Scientist: A tryptophan, next to a tyrosine on a helix, is the landmark of this site on a DUF3240 domain-containing protein from Synergistales.

The target sequence is: MKFVWIFCNQSIAPEIIELLESIEVDGYTVWRHVLGHHRGCRTHWADAVWPGENWAILVVENAGKAWYLTEELKKMKQRRAIHHAGLRVFVQDGELMV

The starting binder is a nanobody: ELQLVESGGGLVQAGGSLTVSCAASGFTFNVTLSHWSRQAPGKERELVATITRKGNTRYADTVKGRFTISRDNAKNTLYLQMNSLKPEDTAMYYCARDLKNEFGKEYWGQGTQVTVSG

Computed backbone of the complex, before any changes:
């Protein structure tokens, strides 16, 4: 199975939830008001601790839905001209044990 | 139980066209997404094309504009029309279906071989 981690600004979270529902994912878990720091691009937005601005969303799905979801999120990021730190998506492999 | 059988593979010249199909038997009412994947010898399986319950499609960049996924719900059949075939498209082609509330379980066919010479 694929674990799709979505880290986003709260302003785009409703559109992401609409996407998840439109492809009928079996479920998702949302962590609201997460804090983050990004350091890799050598820019100076080091006000990385901003309460209430970010969400983390976990979707656990098969390769097909995970692939479709990640392609749609790439298009959303481009279409909305989202700053690269404002939407991040990571995919990892995992197993459902229970 | 859902069972998937691919057919229509074969040998085709570079630049040619081929359609592969995937017939499903069993209950398919809960299908939320269907896809074609392929695996060339010595390589990992890769997704090629997807179609959602609502008919939205996505394609891998390597096949975009050349391949078309479609379905016939009355025949419970999934199709992949492959045009402008290249030797790099040579692979075993598998269909798969995701069911609602199966918690990540995918149903796969046994595959059909497509060989592009040239």
């Amino acid at each position: 199975m694929k674990f799709v981690w979505i880290f986003c600004n709260q302003s785009i979270a409703p559109e992401i939830i609409e996407l998840l529902e439109s492809i009928e994912v079996d479920g998702y878990t949302v962590w609201r008001h997460v804090l983050g720091h990004h350091r890799g691009c050598r820019t100076h937005w080091a006000d990385a601790v901003w309460p209430g601005e970010n969400w983390a969303i976990l979707v656990v799905e098969n390769a097909g839905k995970a692939w479709y979801l990640t392609e749609e999120l790439k298009k959303m990021k481009q279409r909305r001209a989202i700053h690269h730190a404002g939407l991040r998506v990571f995919v990892q492999d995992g197993e459902l044990m229970v | 139980e859902l069972q998937l059988v691919e057919s229509g593979g074969g040998l085709v010249q570079a630049g040619g066209s081929l359609t592969v199909s995937c017939a499903a038997s069993g209950f398919t009412f809960n299908v939320t997404l269907s896809h074609w994947s392929r695996q060339a010898p010595g390589k990992e399986r890769e997704l090629v094309a997807t179609i959602t319950r609502k008919g939205n499609t996505r394609y891998a960049d390597t096949v975009k504009g050349r391949f078309t996924i479609s379905r016939d719900n009355a025949k419970n059949t999934l199709y992949l029309q492959m045009n402008s075939l290249k030797p790099e498209d040579t692979a075993m082609y598998y269909c798969a279906r995701d069911l609602k509330n199966e918690f990540g379980k995918e149903y796969w066919g046994q595959g059909t071989q497509v060989t592009v010479s040239g």

Numbering is sequential along each chain and follows no antibody scheme. How are the variants judged?

Colleague: Every structure and outcome is computed rather than measured, by modelling the complex and rating its interface. Each variant is compared with the baseline, the best design so far.

Scientist: What happens with asparagine in place of Asp98, in the binder's CDR3?

Colleague: It scores level with the baseline and is not kept. Both side chains hydrogen-bond to target Asn62 and lie against Lys65. Packing on Asn62 is lost, while binder Glu106 gains a hydrogen bond to the backbone of target Gly64. The negative charge seems dispensable here.

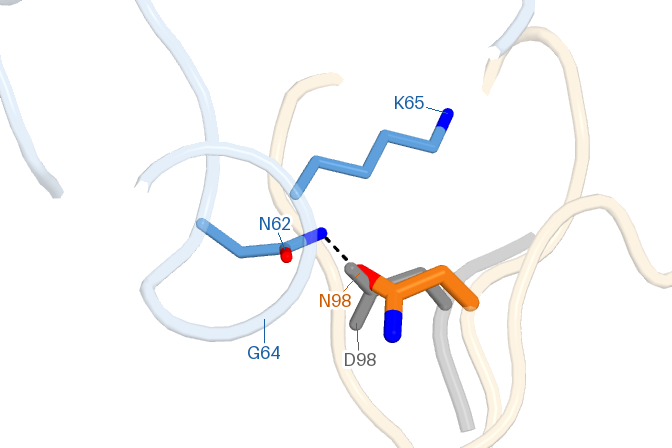
Asparagine (orange) in place of Asp98 (gray), with target Asn62, Gly64 and Lys65 in blue. The close-ups each come from a single predicted structure, whose polar contacts are dashed; the discussion ignores those that don't recur across predictions.

Scientist: And tyrosine in place of Glu106, in the same loop?

Colleague: Predicted affinity falls. The glutamate rests against target Asn62, but the tyrosine variant has no reliable modelled arrangement, so its contacts cannot explain the loss.

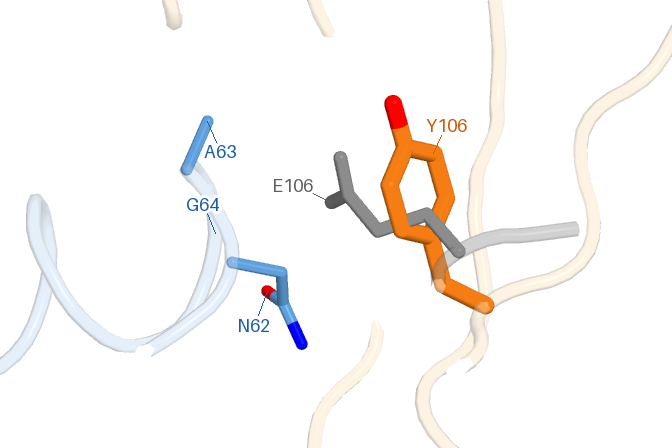
Tyrosine in place of Glu106, with target Asn62, Ala63 and Gly64.

Scientist: In CDR2, what about tyrosine in place of Arg53?

Colleague: That is predicted to be harmful. Arginine lies against target Glu24 and forms a salt bridge with it. The tyrosine's position is uncertain, but a neutral ring cannot supply that charge pairing.

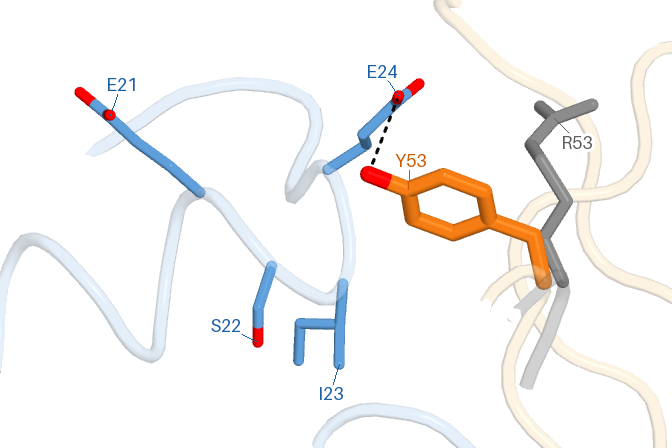
Tyrosine in place of Arg53, with target Glu21, Ser22, Ile23 and Glu24.

Scientist: How does histidine in place of Arg53 fare?

Colleague: It also scores below the baseline, and cannot be placed with confidence. Histidine is shorter than arginine and mostly uncharged at neutral pH, so it is probably a poor partner for target Glu24.

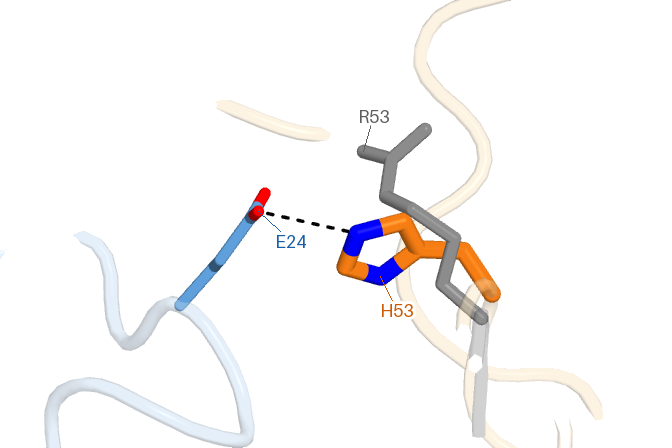
Histidine in place of Arg53, with target Glu24.

Scientist: What does glutamate in place of Thr32 do in CDR1?

Colleague: Predicted affinity falls sharply. Threonine touches target Glu24 and hydrogen-bonds to Lys65. The variant yields no dependable geometry, though a longer, acidic side chain could plausibly crowd and repel Glu24.

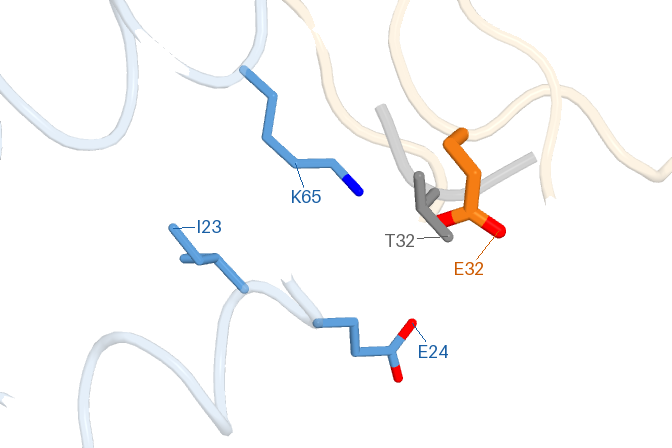
Glutamate in place of Thr32, with target Ile23, Glu24 and Lys65.

Scientist: And asparagine in place of Thr50, in CDR2?

Colleague: It scores far below the baseline, which is still the starting design. Threonine sits against the target's landmark tryptophan, Trp67. Where the asparagine would sit is unclear, but its larger, more polar amide may fit badly beside that ring.

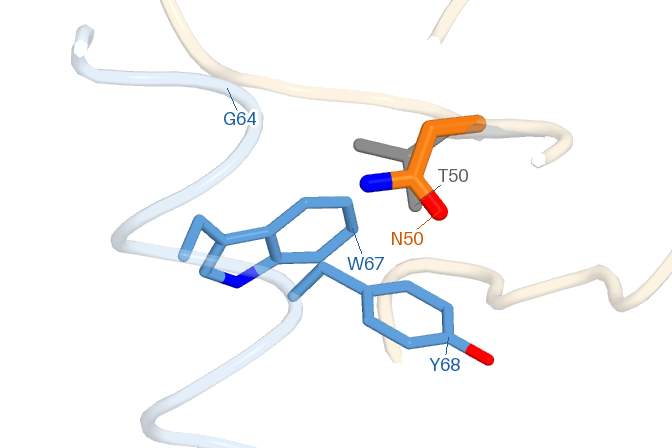
Asparagine in place of Thr50, with target Gly64, Trp67 and Tyr68.

Scientist: Further along CDR2, what about asparagine in place of Arg58?

Colleague: Predicted affinity rises, and this variant becomes the baseline. Arginine contacts target Trp67, Tyr68 and Lys75 and makes a salt bridge to Glu72, but its positive charge sits close to that of Lys75. Asparagine keeps the aromatic contacts, touches Glu71, and hydrogen-bonds to both Glu72 and Lys75. A neutral amide can donate and accept hydrogen bonds, which probably suits this patch of mixed charge.

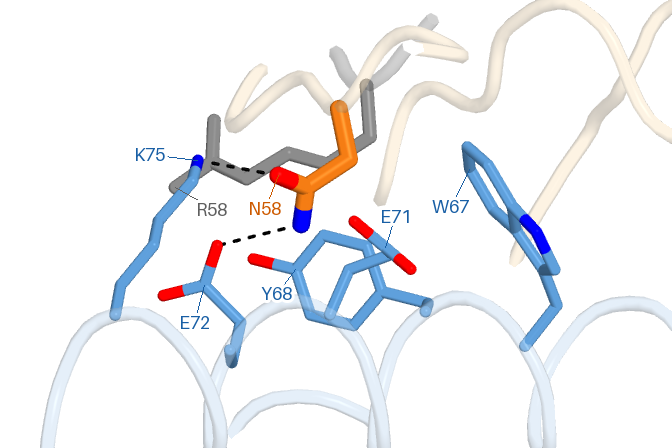
Asparagine in place of Arg58, with target Trp67, Tyr68, Glu71, Glu72 and Lys75.

Scientist: What comes of arginine in place of Lys54, also in CDR2?

Colleague: It is predicted to be harmless, and the baseline stays. Lysine has no consistent contact with the target, whereas arginine reaches target Ser22, apparently to little effect.

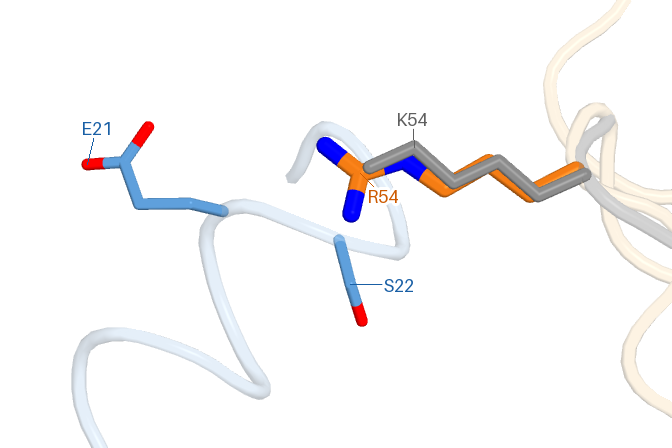
Arginine in place of Lys54, with target Glu21 and Ser22.

Scientist: And methionine in place of Thr50?

Colleague: This variant scores below the baseline. Threonine touches only target Trp67, while methionine spreads across Gly64, Trp67 and Tyr68. The added contacts do not explain the loss, though the longer chain may be awkward to accommodate against the helix.

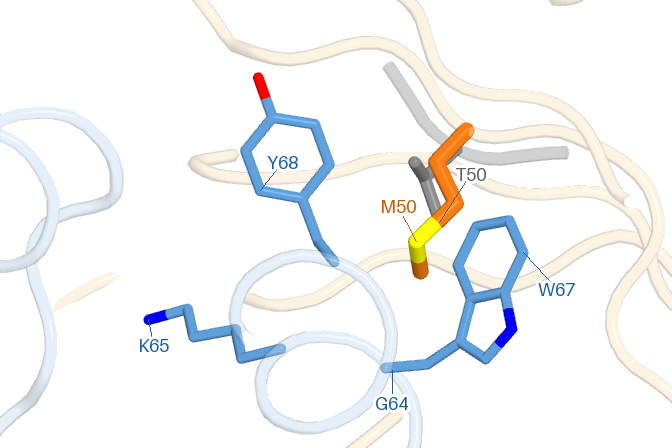
Methionine in place of Thr50, with target Gly64, Lys65, Trp67 and Tyr68.

Scientist: In CDR3, how does tyrosine in place of Phe103 do?

Colleague: Predicted affinity is about unchanged, so phenylalanine stays. In this baseline it nestles against target Met1, Asp26 and Leu96, with a backbone hydrogen bond to Asp26. Tyrosine keeps the Asp26 interactions and loses the others, which suggests those hydrophobic contacts are not decisive.

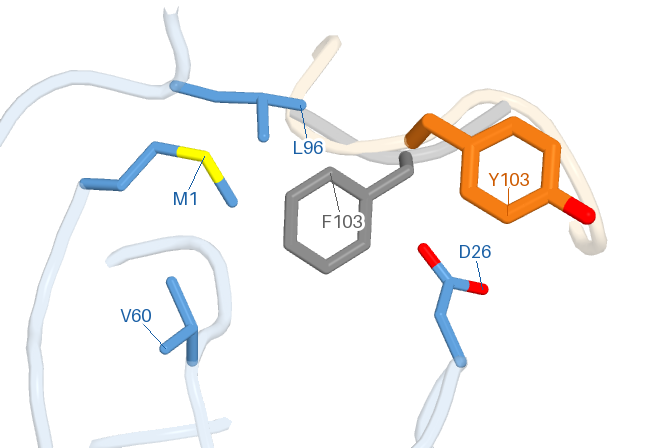
Tyrosine in place of Phe103, with target Met1, Asp26, Val60 and Leu96.

Scientist: What about glycine in place of Leu33, in CDR1?

Colleague: That is predicted to be very harmful. Leucine covers target Gly64, Lys65 and Tyr68, and the glycine variant gives no trustworthy placement. Removing the side chain probably leaves a gap against the helix, and may also loosen the loop.

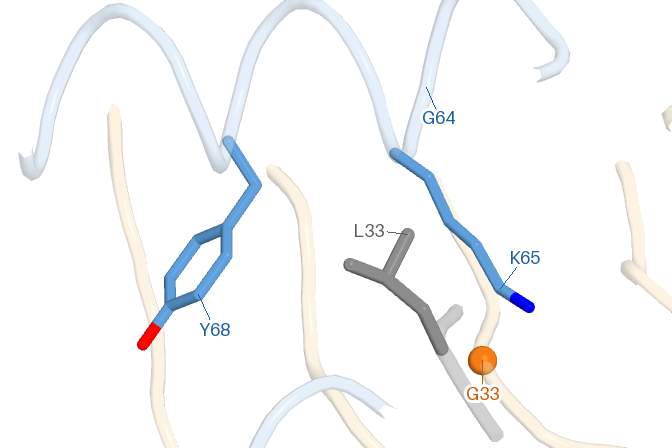
Glycine in place of Leu33, with target Gly64, Lys65 and Tyr68.

Scientist: And serine in place of Thr50?

Colleague: It scores about the same as the baseline and is not carried forward. Serine meets target Trp67 as threonine does, and binder Asn58 gains packing against target Glu72. Taken with asparagine and methionine, this suggests the position suits a small side chain, with threonine's methyl group optional.

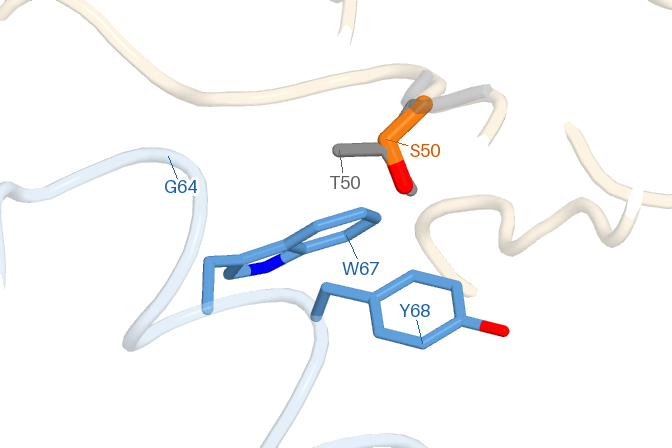
Serine in place of Thr50, with target Gly64, Trp67 and Tyr68.

Scientist: What does glutamate in place of Asp98 do?

Colleague: It is predicted to be helpful, and joins Asn58 in the baseline. Aspartate at this stage simply rests against target Asn62 and Lys65. Glutamate keeps those contacts, adds Gly64, and hydrogen-bonds to the backbone of Gly64 and Lys65. Its extra carbon likely lets it reach the free backbone NH groups at the start of the helix, outweighing its closeness to the target's acidic Glu61. That would fit the level result for asparagine, which adds no reach.

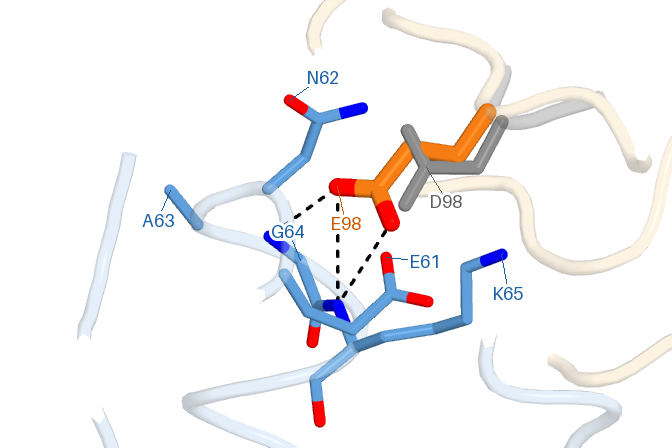
Glutamate in place of Asp98, with target Glu61, Asn62, Gly64 and Lys65.

Scientist: On this baseline, what about arginine in place of Lys54?

Colleague: Again predicted affinity holds steady, and lysine stays. It now grazes target Ser22, and arginine's fuller contact there brings no clear benefit.

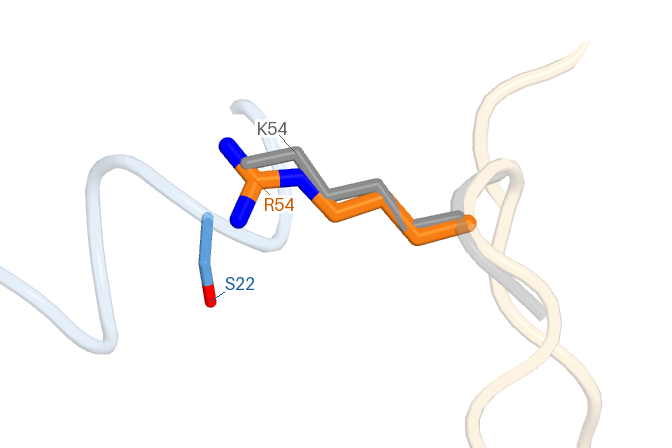
Arginine in place of Lys54, with target Ser22.

Scientist: How does arginine in place of Glu106 fare?

Colleague: It scores below the baseline. Glutamate's contact with target Asn62 is lost, and arginine only brushes Ala63 and Gly64. Since tyrosine also does poorly, bulkier side chains may fit badly here, or the acid itself may matter.

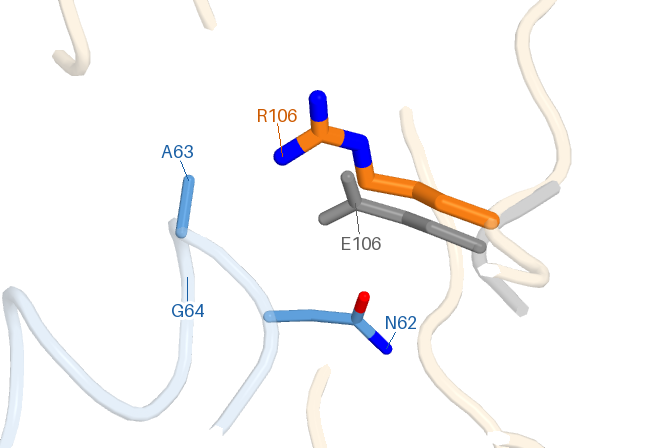
Arginine in place of Glu106, with target Asn62, Ala63 and Gly64.

Scientist: And leucine in place of Asn56, in CDR2?

Colleague: The substitution is predicted to be harmless, but is not adopted. Either side chain leans on target Tyr68, so making this contact more hydrophobic seems to offer little.

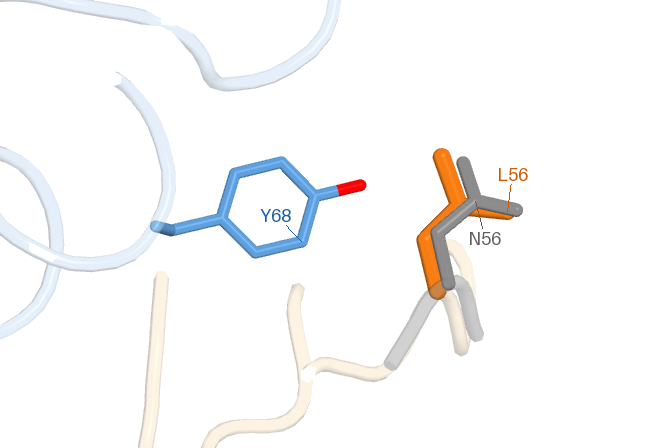
Leucine in place of Asn56, with target Tyr68.

Scientist: What happens with isoleucine in place of Thr52, in the same loop?

Colleague: It scores above the baseline and is carried forward. Threonine contacts target Tyr68, while isoleucine spans Tyr68 and Ile23. It keeps threonine's branched shape but trades the hydroxyl for more hydrocarbon, probably filling a hydrophobic spot between them. The gain comes even though binder Leu47 loses touch with target Ala63, and binder Asn56 with target Tyr68.

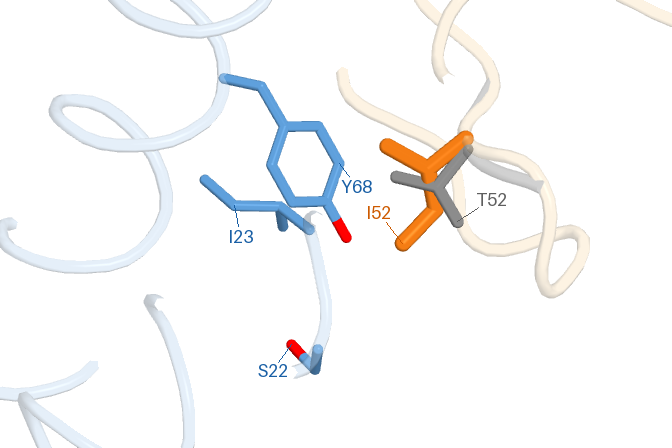
Isoleucine in place of Thr52, with target Ser22, Ile23 and Tyr68.

Scientist: And asparagine in place of Arg53?

Colleague: Predicted affinity falls, so arginine stays. Its salt bridge and packing with target Glu24 give way to a hydrogen bond, and binder Glu98 no longer packs against target Gly64. As with tyrosine and histidine, the likely cost is losing a long, positively charged partner for Glu24.

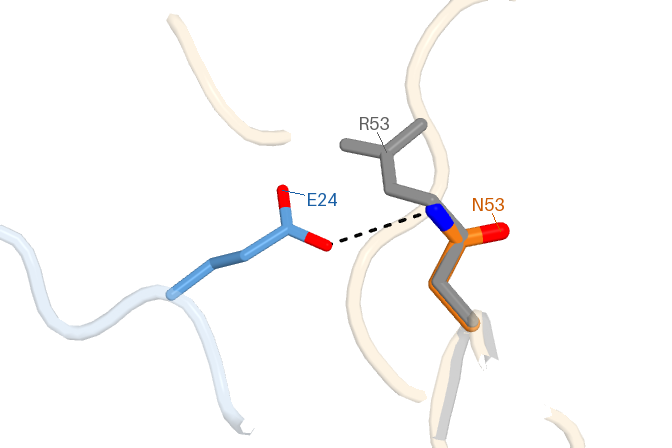
Asparagine in place of Arg53, with target Glu24.

Scientist: Which design comes out best overall?

Colleague: The one with isoleucine in place of Thr52, asparagine in place of Arg58 and glutamate in place of Asp98. It scores far above the start, and its interface is predicted with moderate confidence.

Its sequence is: ELQLVESGGGLVQAGGSLTVSCAASGFTFNVTLSHWSRQAPGKERELVATIIRKGNTNYADTVKGRFTISRDNAKNTLYLQMNSLKPEDTAMYYCARELKNEFGKEYWGQGTQVTVSG

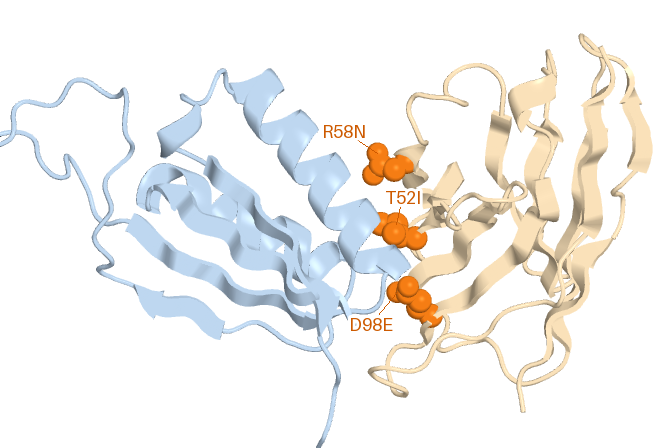
The final complex, with the target pale blue, the binder pale orange and the side chains that differ from the start as orange spheres.

Scientist: So what does this target want from a binder?

Colleague: The predictions favor well-fitted hydrophobic packing along the helix bearing target Trp67 and Tyr68. Binder Leu33 covers that helix, binder Ile52 links Tyr68 to target Ile23, and a small threonine or serine at binder position 50 sits against Trp67.

Around that core, they favor polar groups matched to their surroundings. The binder does best with arginine at 53 for target Glu24, a neutral amide at 58 between target Glu72 and Lys75, and glutamate at 98 to reach the backbone of target Gly64 and Lys65. Binder Thr32 and Glu106 are worth keeping, while positions 54, 56 and 103 tolerate the substitutions tried without gaining from them.

The predictions argue against stripping the side chain from binder position 33, enlarging 50, putting an acid at 32, adding bulk at 106 or giving up the positive charge at 53. They also suggest judging a salt bridge by its neighbours: the one to target Glu24 appears valuable, whereas the one to target Glu72, with Lys75 close by, is better exchanged for hydrogen bonds.